# Reading the interface of a minibinder against a Coprococcus DUF3846 protein

The target is a DUF3846 domain-containing protein from Coprococcus, possibly just one domain of it.

Target sequence: MKTVKVTPDDLVSVIDVNFDSQYALKKAVGGQLKTVRTRTLYNMFKMPVVMLTDKDGLLKNKEINRLGSYFFDVDRHGWPIVGDIVFAVDTGEEIEAPEDAEGLRTLLKLQFPYLEENE

The site combines helical residues (L58, L59, R66, S69 and V74 through H77) with loop residues (N61, I64, G78, W79, P80 and V82). A 90-residue minibinder faces it, mainly through helices 1 and 2.

Starting binder sequence: SPKEELEEKIREVKTALNAAEKILALLMADNTKRYEKGFLKAEKKAAKKIEKLMKFIKEYEFDEEKAKTAEKEFKKQLKKIREKYKKFKQ

Predicted complex (target, then binder):
Amino acid sequence: MKTVKVTPDDLVSVIDVNFDSQYALKKAVGGQLKTVRTRTLYNMFKMPVVMLTDKDGLLKNKEINRLGSYFFDVDRHGWPIVGDIVFAVDTGEEIEAPEDAEGLRTLLKLQFPYLEENE
Amino acid sequence: SPKEELEEKIREVKTALNAAEKILALLMADNTKRYEKGFLKAEKKAAKKIEKLMKFIKEYEFDEEKAKTAEKEFKKQLKKIREKYKKFKQ
């Protein structure tokens, strides 16, 4: 199963993650899972796209994620997104990999030209 | 237990202070109204959580070095955040 990861260094990549494994998802974000749902994500993708993040990232003083913080509407929440973010789709019953991870990466790069590919 | 609740409040303050610092860094790198609004909210949240921690420590008469050290360090960190913001806005 494939999805998109974006790091605090603005590096975007397609990664292979088993969405049926909580361990694999936790490893991908580097911590306990927190699912972030925002109006900005829905408005951009017209789909229930969510970000998976480290629940304790701020406590660990992880680096700010510029893209994630944009999607989270910092001015509304007074709260940043930090660490790696992993995109997923919320079907209402479960969190799944997006159908087209390469398409998602392409769309993100088009909308956010500062993103660079992670080798 | 009150001891477990103290530890939770300490974690909450630490997290809120880190959030304010991260948003201040965003604002300093890109001076927009959006990031300034976000910073002021985060700073206010951190101040409120410090205030709640101080009341909790006083209410339960915690006299542990951990509680005293945490209170001192958090007040110092918040003061540094506020001074950095003021200097940026000059």

All structures and binding effects described here are computed, and none has been measured. Each variant is built on and compared with the template, meaning the best design so far. Mutations always refer to the binder.

## R11Y + K45R

What happens with tyrosine at position 11 in helix 1 and arginine at 45 in helix 2?

Predicted binding is reduced. Y11 rests against target L59, as R11 does. R45 keeps the lysine's hydrogen bond to the backbone of target H77, adds one to the G78 backbone and lies against W79. These contacts do not explain the decline, and neither mutation can be blamed individually. The starting design remains the template.

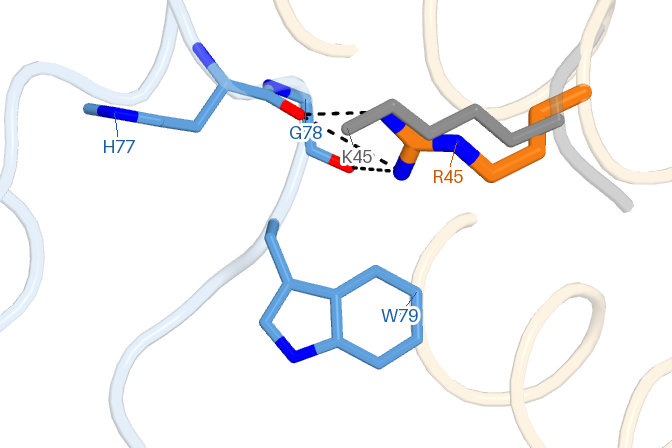
K45R beside target H77, G78 and W79, with the old side chain gray, the new one orange and target residues blue. Here and below, any dashes link polar atoms that lie close in one sampled model; the text follows the consensus of the predictions, so the two can differ.

## A42I

How does isoleucine compare with alanine at position 42 in helix 2?

The variant comes out behind in the prediction. A42 touches target G78, while I42 also reaches W79, and binder Y35 picks up target V74. Despite the added contact, a branched side chain may be awkward so close to the target's loop. Alanine stays.

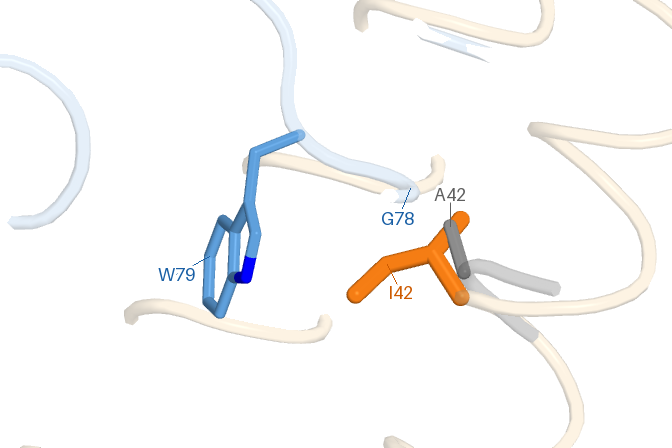
A42I with target G78 and W79.

## T15L

What does leucine do in place of threonine at position 15 in helix 1?

Predicted binding is essentially unchanged. T15 sits against target L58 and W79, and L15 extends this to L59. Nearby, binder N18 gains a hydrogen bond to target N61, but binder A19 loses L58. A nonpolar side chain suits these neighbors, yet the gains and losses may cancel. The template is retained.

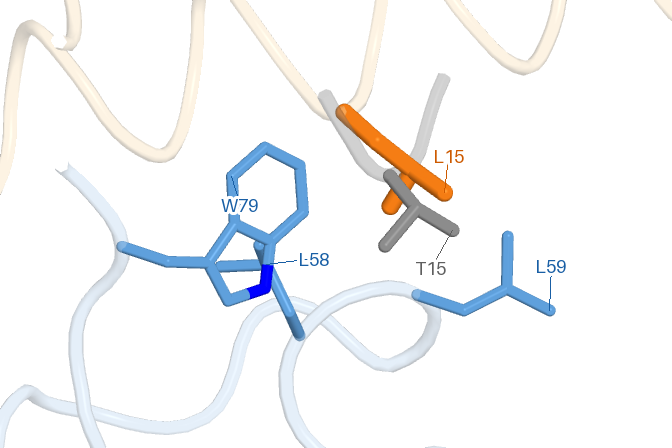
T15L with target L58, L59 and W79.

## N18T + G38M

What follows from threonine at 18 in helix 1 together with methionine at 38 in helix 2?

The pair is predicted to diminish binding sharply, and the complex cannot be modelled reliably. In the template, N18 hydrogen-bonds to the backbone of target L58 and touches L58 and N61, while G38 just grazes V74, D75 and G78. Threonine may be too short for that bond, or methionine too large for that gap. Neither is kept.

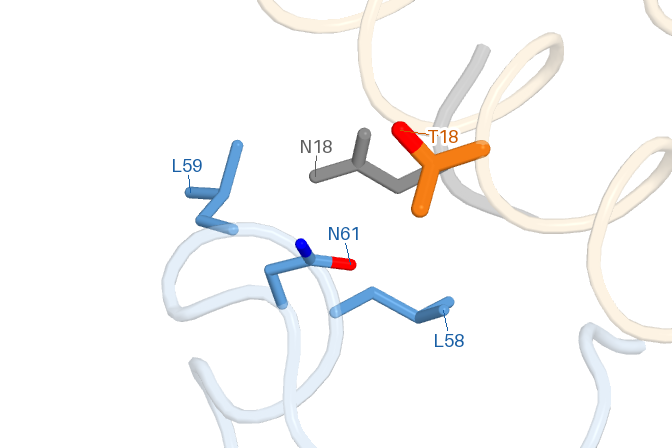
N18T with target L58, L59 and N61.

## K22A

What is the effect of shortening lysine 22 in helix 1 to alanine?

Predicted binding is improved. K22 hydrogen-bonds to target N61 and the K62 backbone, and leans on N61 and P80. A22 gives all this up and simply touches I64. A long, charged side chain may cost more to immobilize and strip of water than its bonds repay. K22A enters the template.

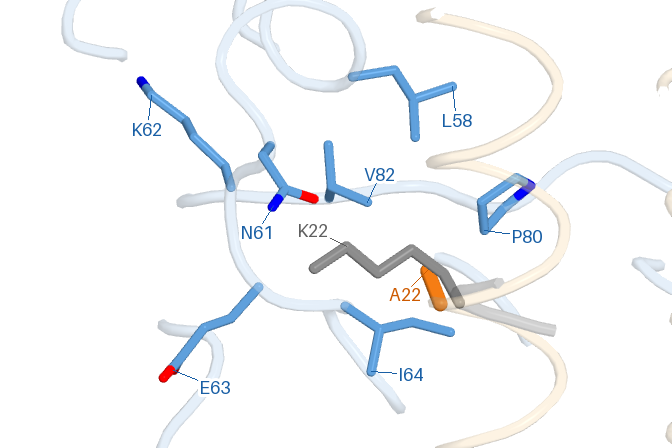
K22A with target L58, N61 through I64, P80 and V82.

## T15V

How does valine fare against threonine at position 15?

This variant comes out ahead in the prediction. V15 keeps target L58 and W79 and adds L59, while binder A16 also meets W79. Valine has threonine's shape with a methyl replacing the hydroxyl, which plausibly suits this hydrophobic patch. Leucine reaches the same residues without benefit on the earlier template, so compact shape probably matters too. T15V is carried forward.

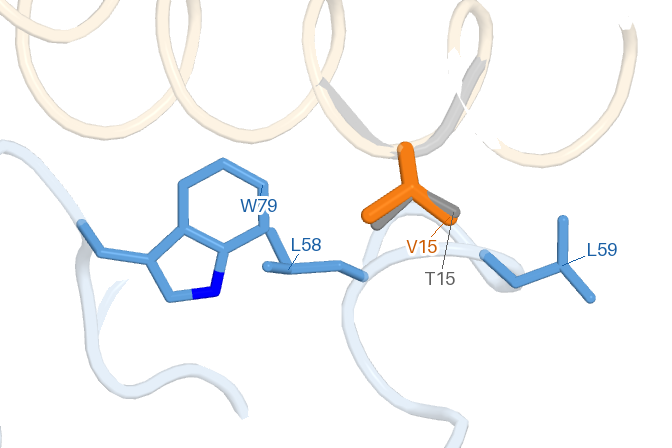
T15V with target L58, L59 and W79.

## M28I + K45R

What results when isoleucine at 28 in helix 1 accompanies arginine at 45?

The combination is predicted to boost binding. Neither M28 nor I28 has a lasting contact with the target. R45 again supplements the backbone bond to target H77 with one to G78 and packing on W79, as suits its broad, flat guanidinium group. Binder K37 and G38 gain hydrogen bonds from their backbones to target D75, while binder R34 loses its salt bridge to D73.

Arginine is a tempting explanation, but it also appears in the unfavorable pairing with R11Y, and isoleucine could act through the binder's fold. Credit remains shared, and both join the template.

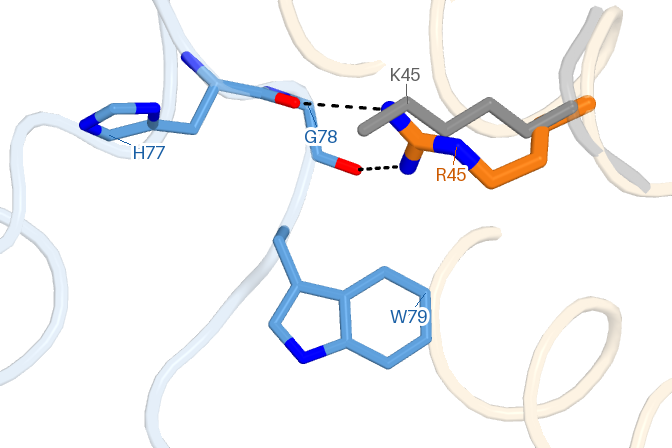
K45R with target H77, G78 and W79.

## R45P

What does proline at position 45 do?

Predicted binding is greatly reduced. P45 has no sustained target contact, so the arginine's interactions with H77, G78 and W79 disappear. The bonds from binder K37 and G38 to target D75 go too. Proline also tends to disrupt helices, so the penalty may exceed the value of the arginine's own contacts. R45 stays.

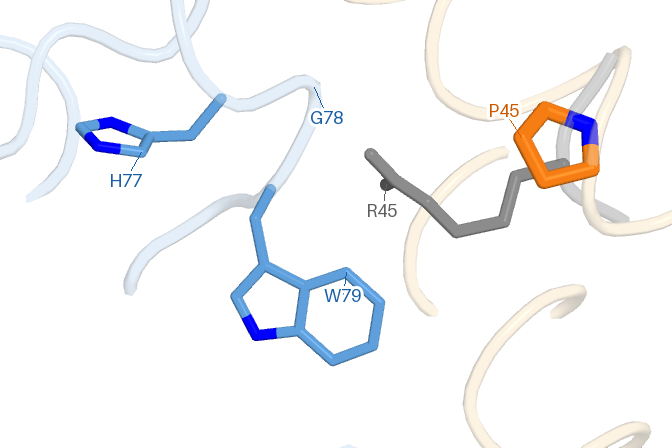
R45P with target H77, G78 and W79.

## L26W

How does tryptophan compare with leucine at position 26 in helix 1?

It falls far behind in the prediction. Both side chains lie against target I64 and R66, but with W26, binder N18, A22 and I23 lose packing on target L58, I64 and G78, respectively. The large ring may push helix 1 out of its close fit. The template keeps leucine.

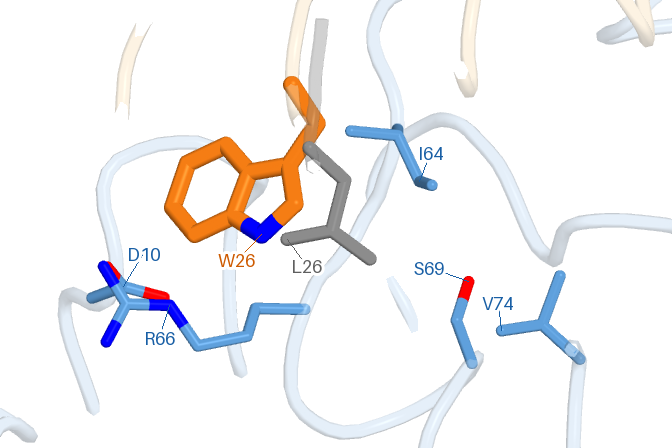
L26W with target D10, I64, R66, S69 and V74.

## K14R

What comes of exchanging lysine 14 in helix 1 for arginine?

Predicted binding drops steeply. The charge is conserved, and both residues touch target L59. Farther away, binder K37 and G38 lose their bonds to target D75, which forms a salt bridge with binder R34 instead. The local contacts do not account for so large an effect. K14 is retained.

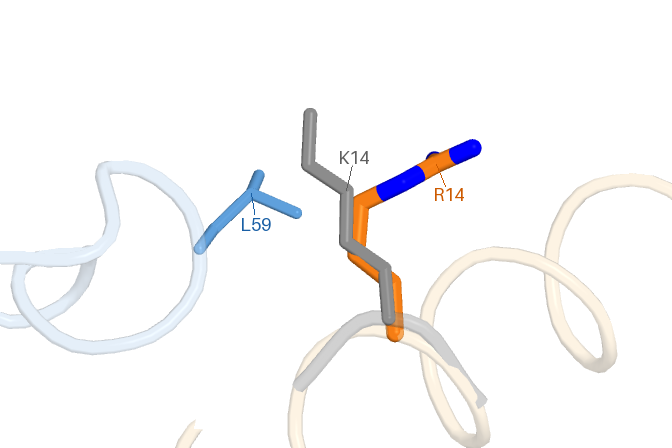
K14R with target L59.

## A22K + I23L

What happens if lysine returns to position 22 while neighboring isoleucine 23 becomes leucine?

The variant comes out well behind in the prediction. K22 keeps alanine's contact with target I64 and recovers its bonds to N61 and the K62 backbone. L23 meets the same target residues as I23: V74, G78, W79 and P80. The bonds from binder K37 and G38 to D75 are lost. The result agrees with the earlier preference for alanine, but this pair cannot apportion the loss. Neither is adopted.

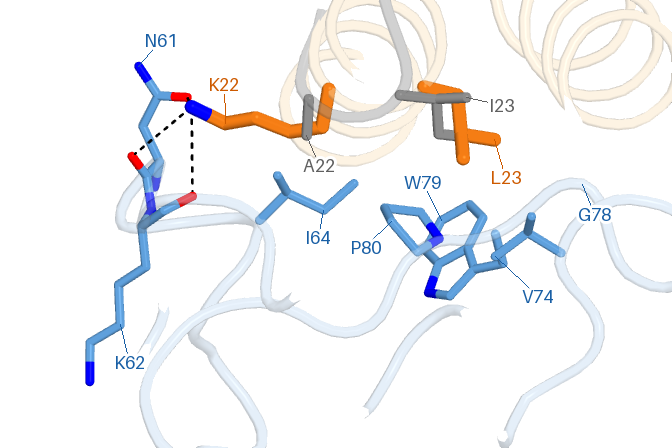
A22K and I23L with target N61, K62, I64, V74, G78, W79 and P80.

## A22W

What does tryptophan bring to position 22?

It is predicted to diminish binding markedly. Where A22 touches only target I64, W22 spreads over K62, E63 and I64 and hydrogen-bonds to N61 and the K62 backbone. Binder N18, however, loses its packing on L58. Like lysine, tryptophan makes more contacts than alanine yet fares worse, suggesting that a small residue lets the helix settle better. A22 remains.

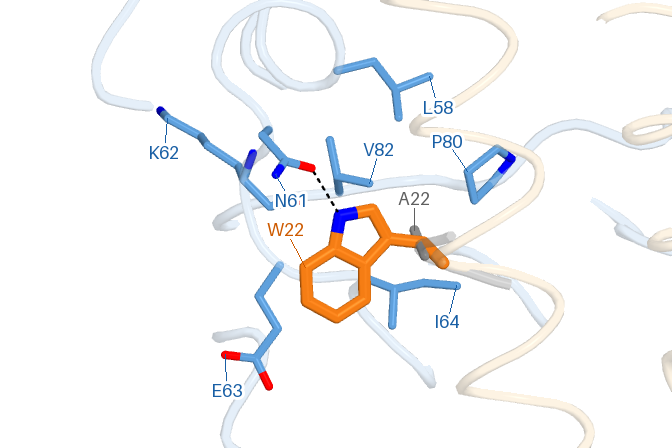
A22W with target L58, N61 through I64, P80 and V82.

## K14W

How does an aromatic ring fare at position 14?

Predicted binding is strongly reduced. K14 rests on target L59, whereas W14 finds no stable partner, and binder K37 and G38 again lose their bonds to D75. Since arginine also does poorly, charge alone is not enough, and lysine's slender, flexible chain may fit best. The template is unaltered.

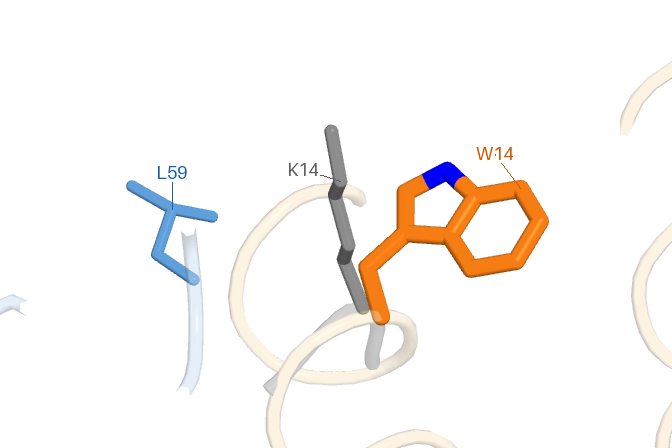
K14W with target L59.

## G38Y

What is the effect of replacing glycine 38 in helix 2 with tyrosine?

The variant trails by a wide margin in the prediction. Y38 touches target V74 but forfeits glycine's backbone hydrogen bonds to D75, and binder I23 loses G78 and W79. Having no side chain probably lets glycine approach the target closely, which would also fit the result with N18T + G38M. Glycine stays.

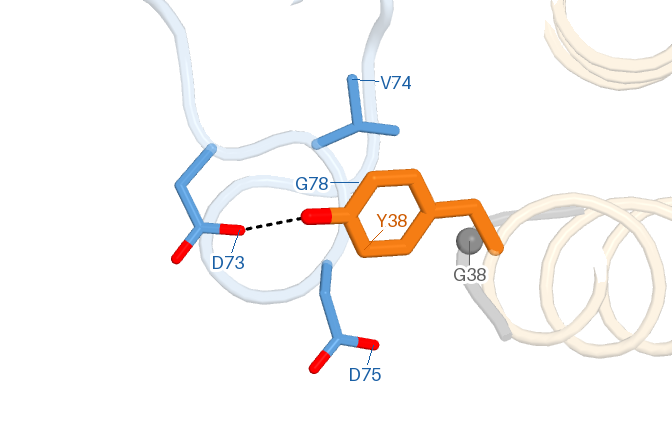
G38Y with target D73, V74, D75 and G78.

## I23L

What does leucine at position 23 do by itself?

Predicted binding is reduced. L23 retains isoleucine's contacts with target V74, G78, W79 and P80, but binder K37 and G38 lose their bonds to D75. The differently placed branch may subtly shift the fit. The decline is smaller than with A22K + I23L, suggesting that lysine adds its own penalty there. I23 is kept.

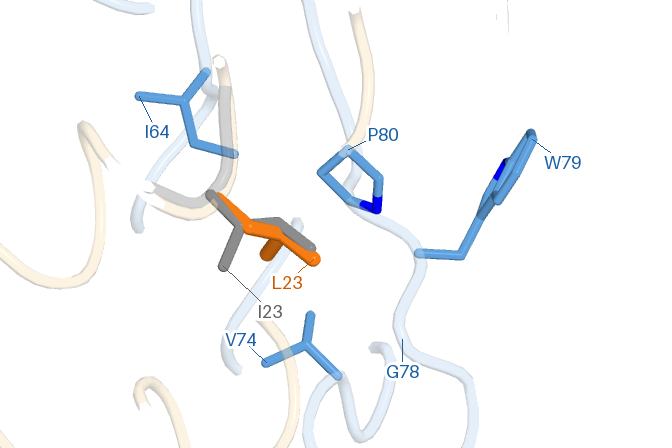
I23L with target I64, V74, G78, W79 and P80.

## A19I

How does isoleucine compare with alanine at position 19 in helix 1?

It is predicted to diminish binding substantially. A19 nestles against target L58, W79 and P80. I19 loses P80, and binder V15 is separated from L58 and W79. The extra bulk seems to act as a wedge where a methyl group suffices. Alanine is retained.

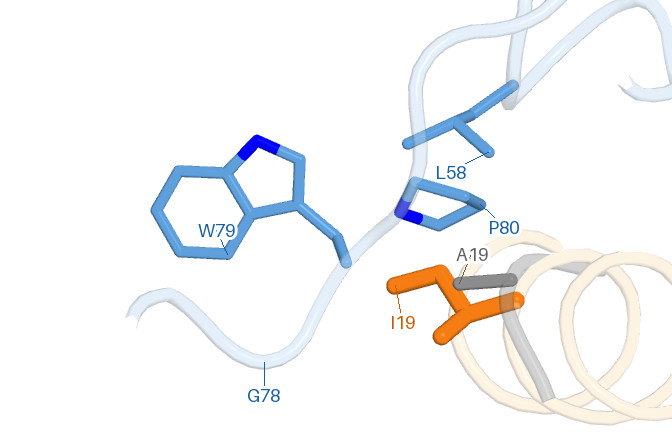
A19I with target L58, G78, W79 and P80.

## V15W

What happens with tryptophan at position 15?

Predicted binding is severely reduced. V15 fits among target L58, L59 and W79, but W15 yields no trustworthy model of the complex, so its contacts are unknown. Taken with the leucine result, this suggests limited room. Valine stays.

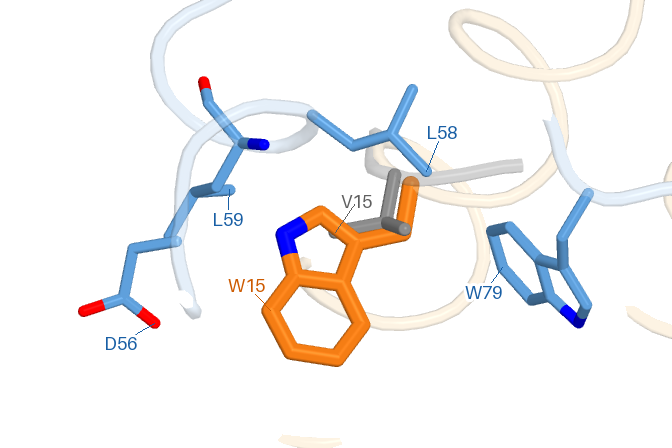
V15W with target D56, L58, L59 and W79.

## The resulting design

The best design overall carries T15V + K22A + M28I + K45R. It comes out far ahead of the start in the prediction, and its interface is modelled with confidence.

Final binder sequence: SPKEELEEKIREVKVALNAAEAILALLIADNTKRYEKGFLKAEKRAAKKIEKLMKFIKEYEFDEEKAKTAEKEFKKQLKKIREKYKKFKQ

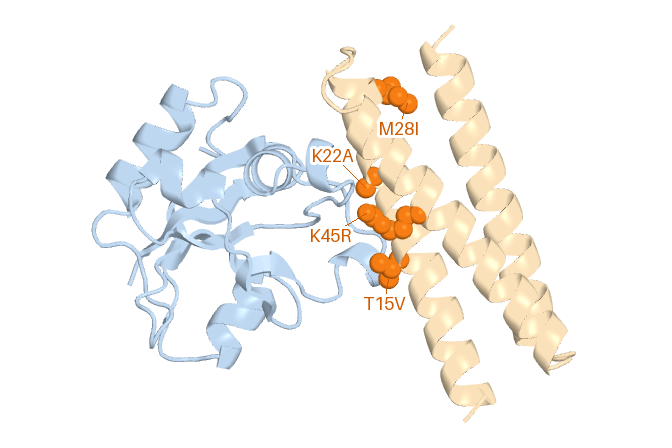
The whole final complex, with the target pale blue, the binder pale orange and side chains that differ from the start as orange spheres.

## What this target wants from a binder

The predictions favor closely fitted nonpolar side chains along helix 1: compact V15 against target L58, L59 and W79, small A19 beside L58, W79 and P80, and small A22 at I64. They prefer isoleucine at 23, over target V74 and G78 through P80, and leucine at 26, against I64 and R66. Binder R11 and K14 flank target L59, with lysine preferred at 14, and N18 bonds to the L58 backbone, though R11 and N18 are never varied alone.

On helix 2, the predictions favor glycine at 38, whose backbone joins that of K37 in bonding to target D75. K41 and R45 supply long hydrogen-bond donors for the target backbone from R76 to G78, although the benefit of R45 is seen only together with I28.

The predictions argue against bulky residues at binder positions 14, 15, 19, 22, 26 and 38, isoleucine at 42 and proline at 45. Extra contacts often accompany weaker predicted binding here, so a side chain is best judged by whether the rest of the interface stays in place.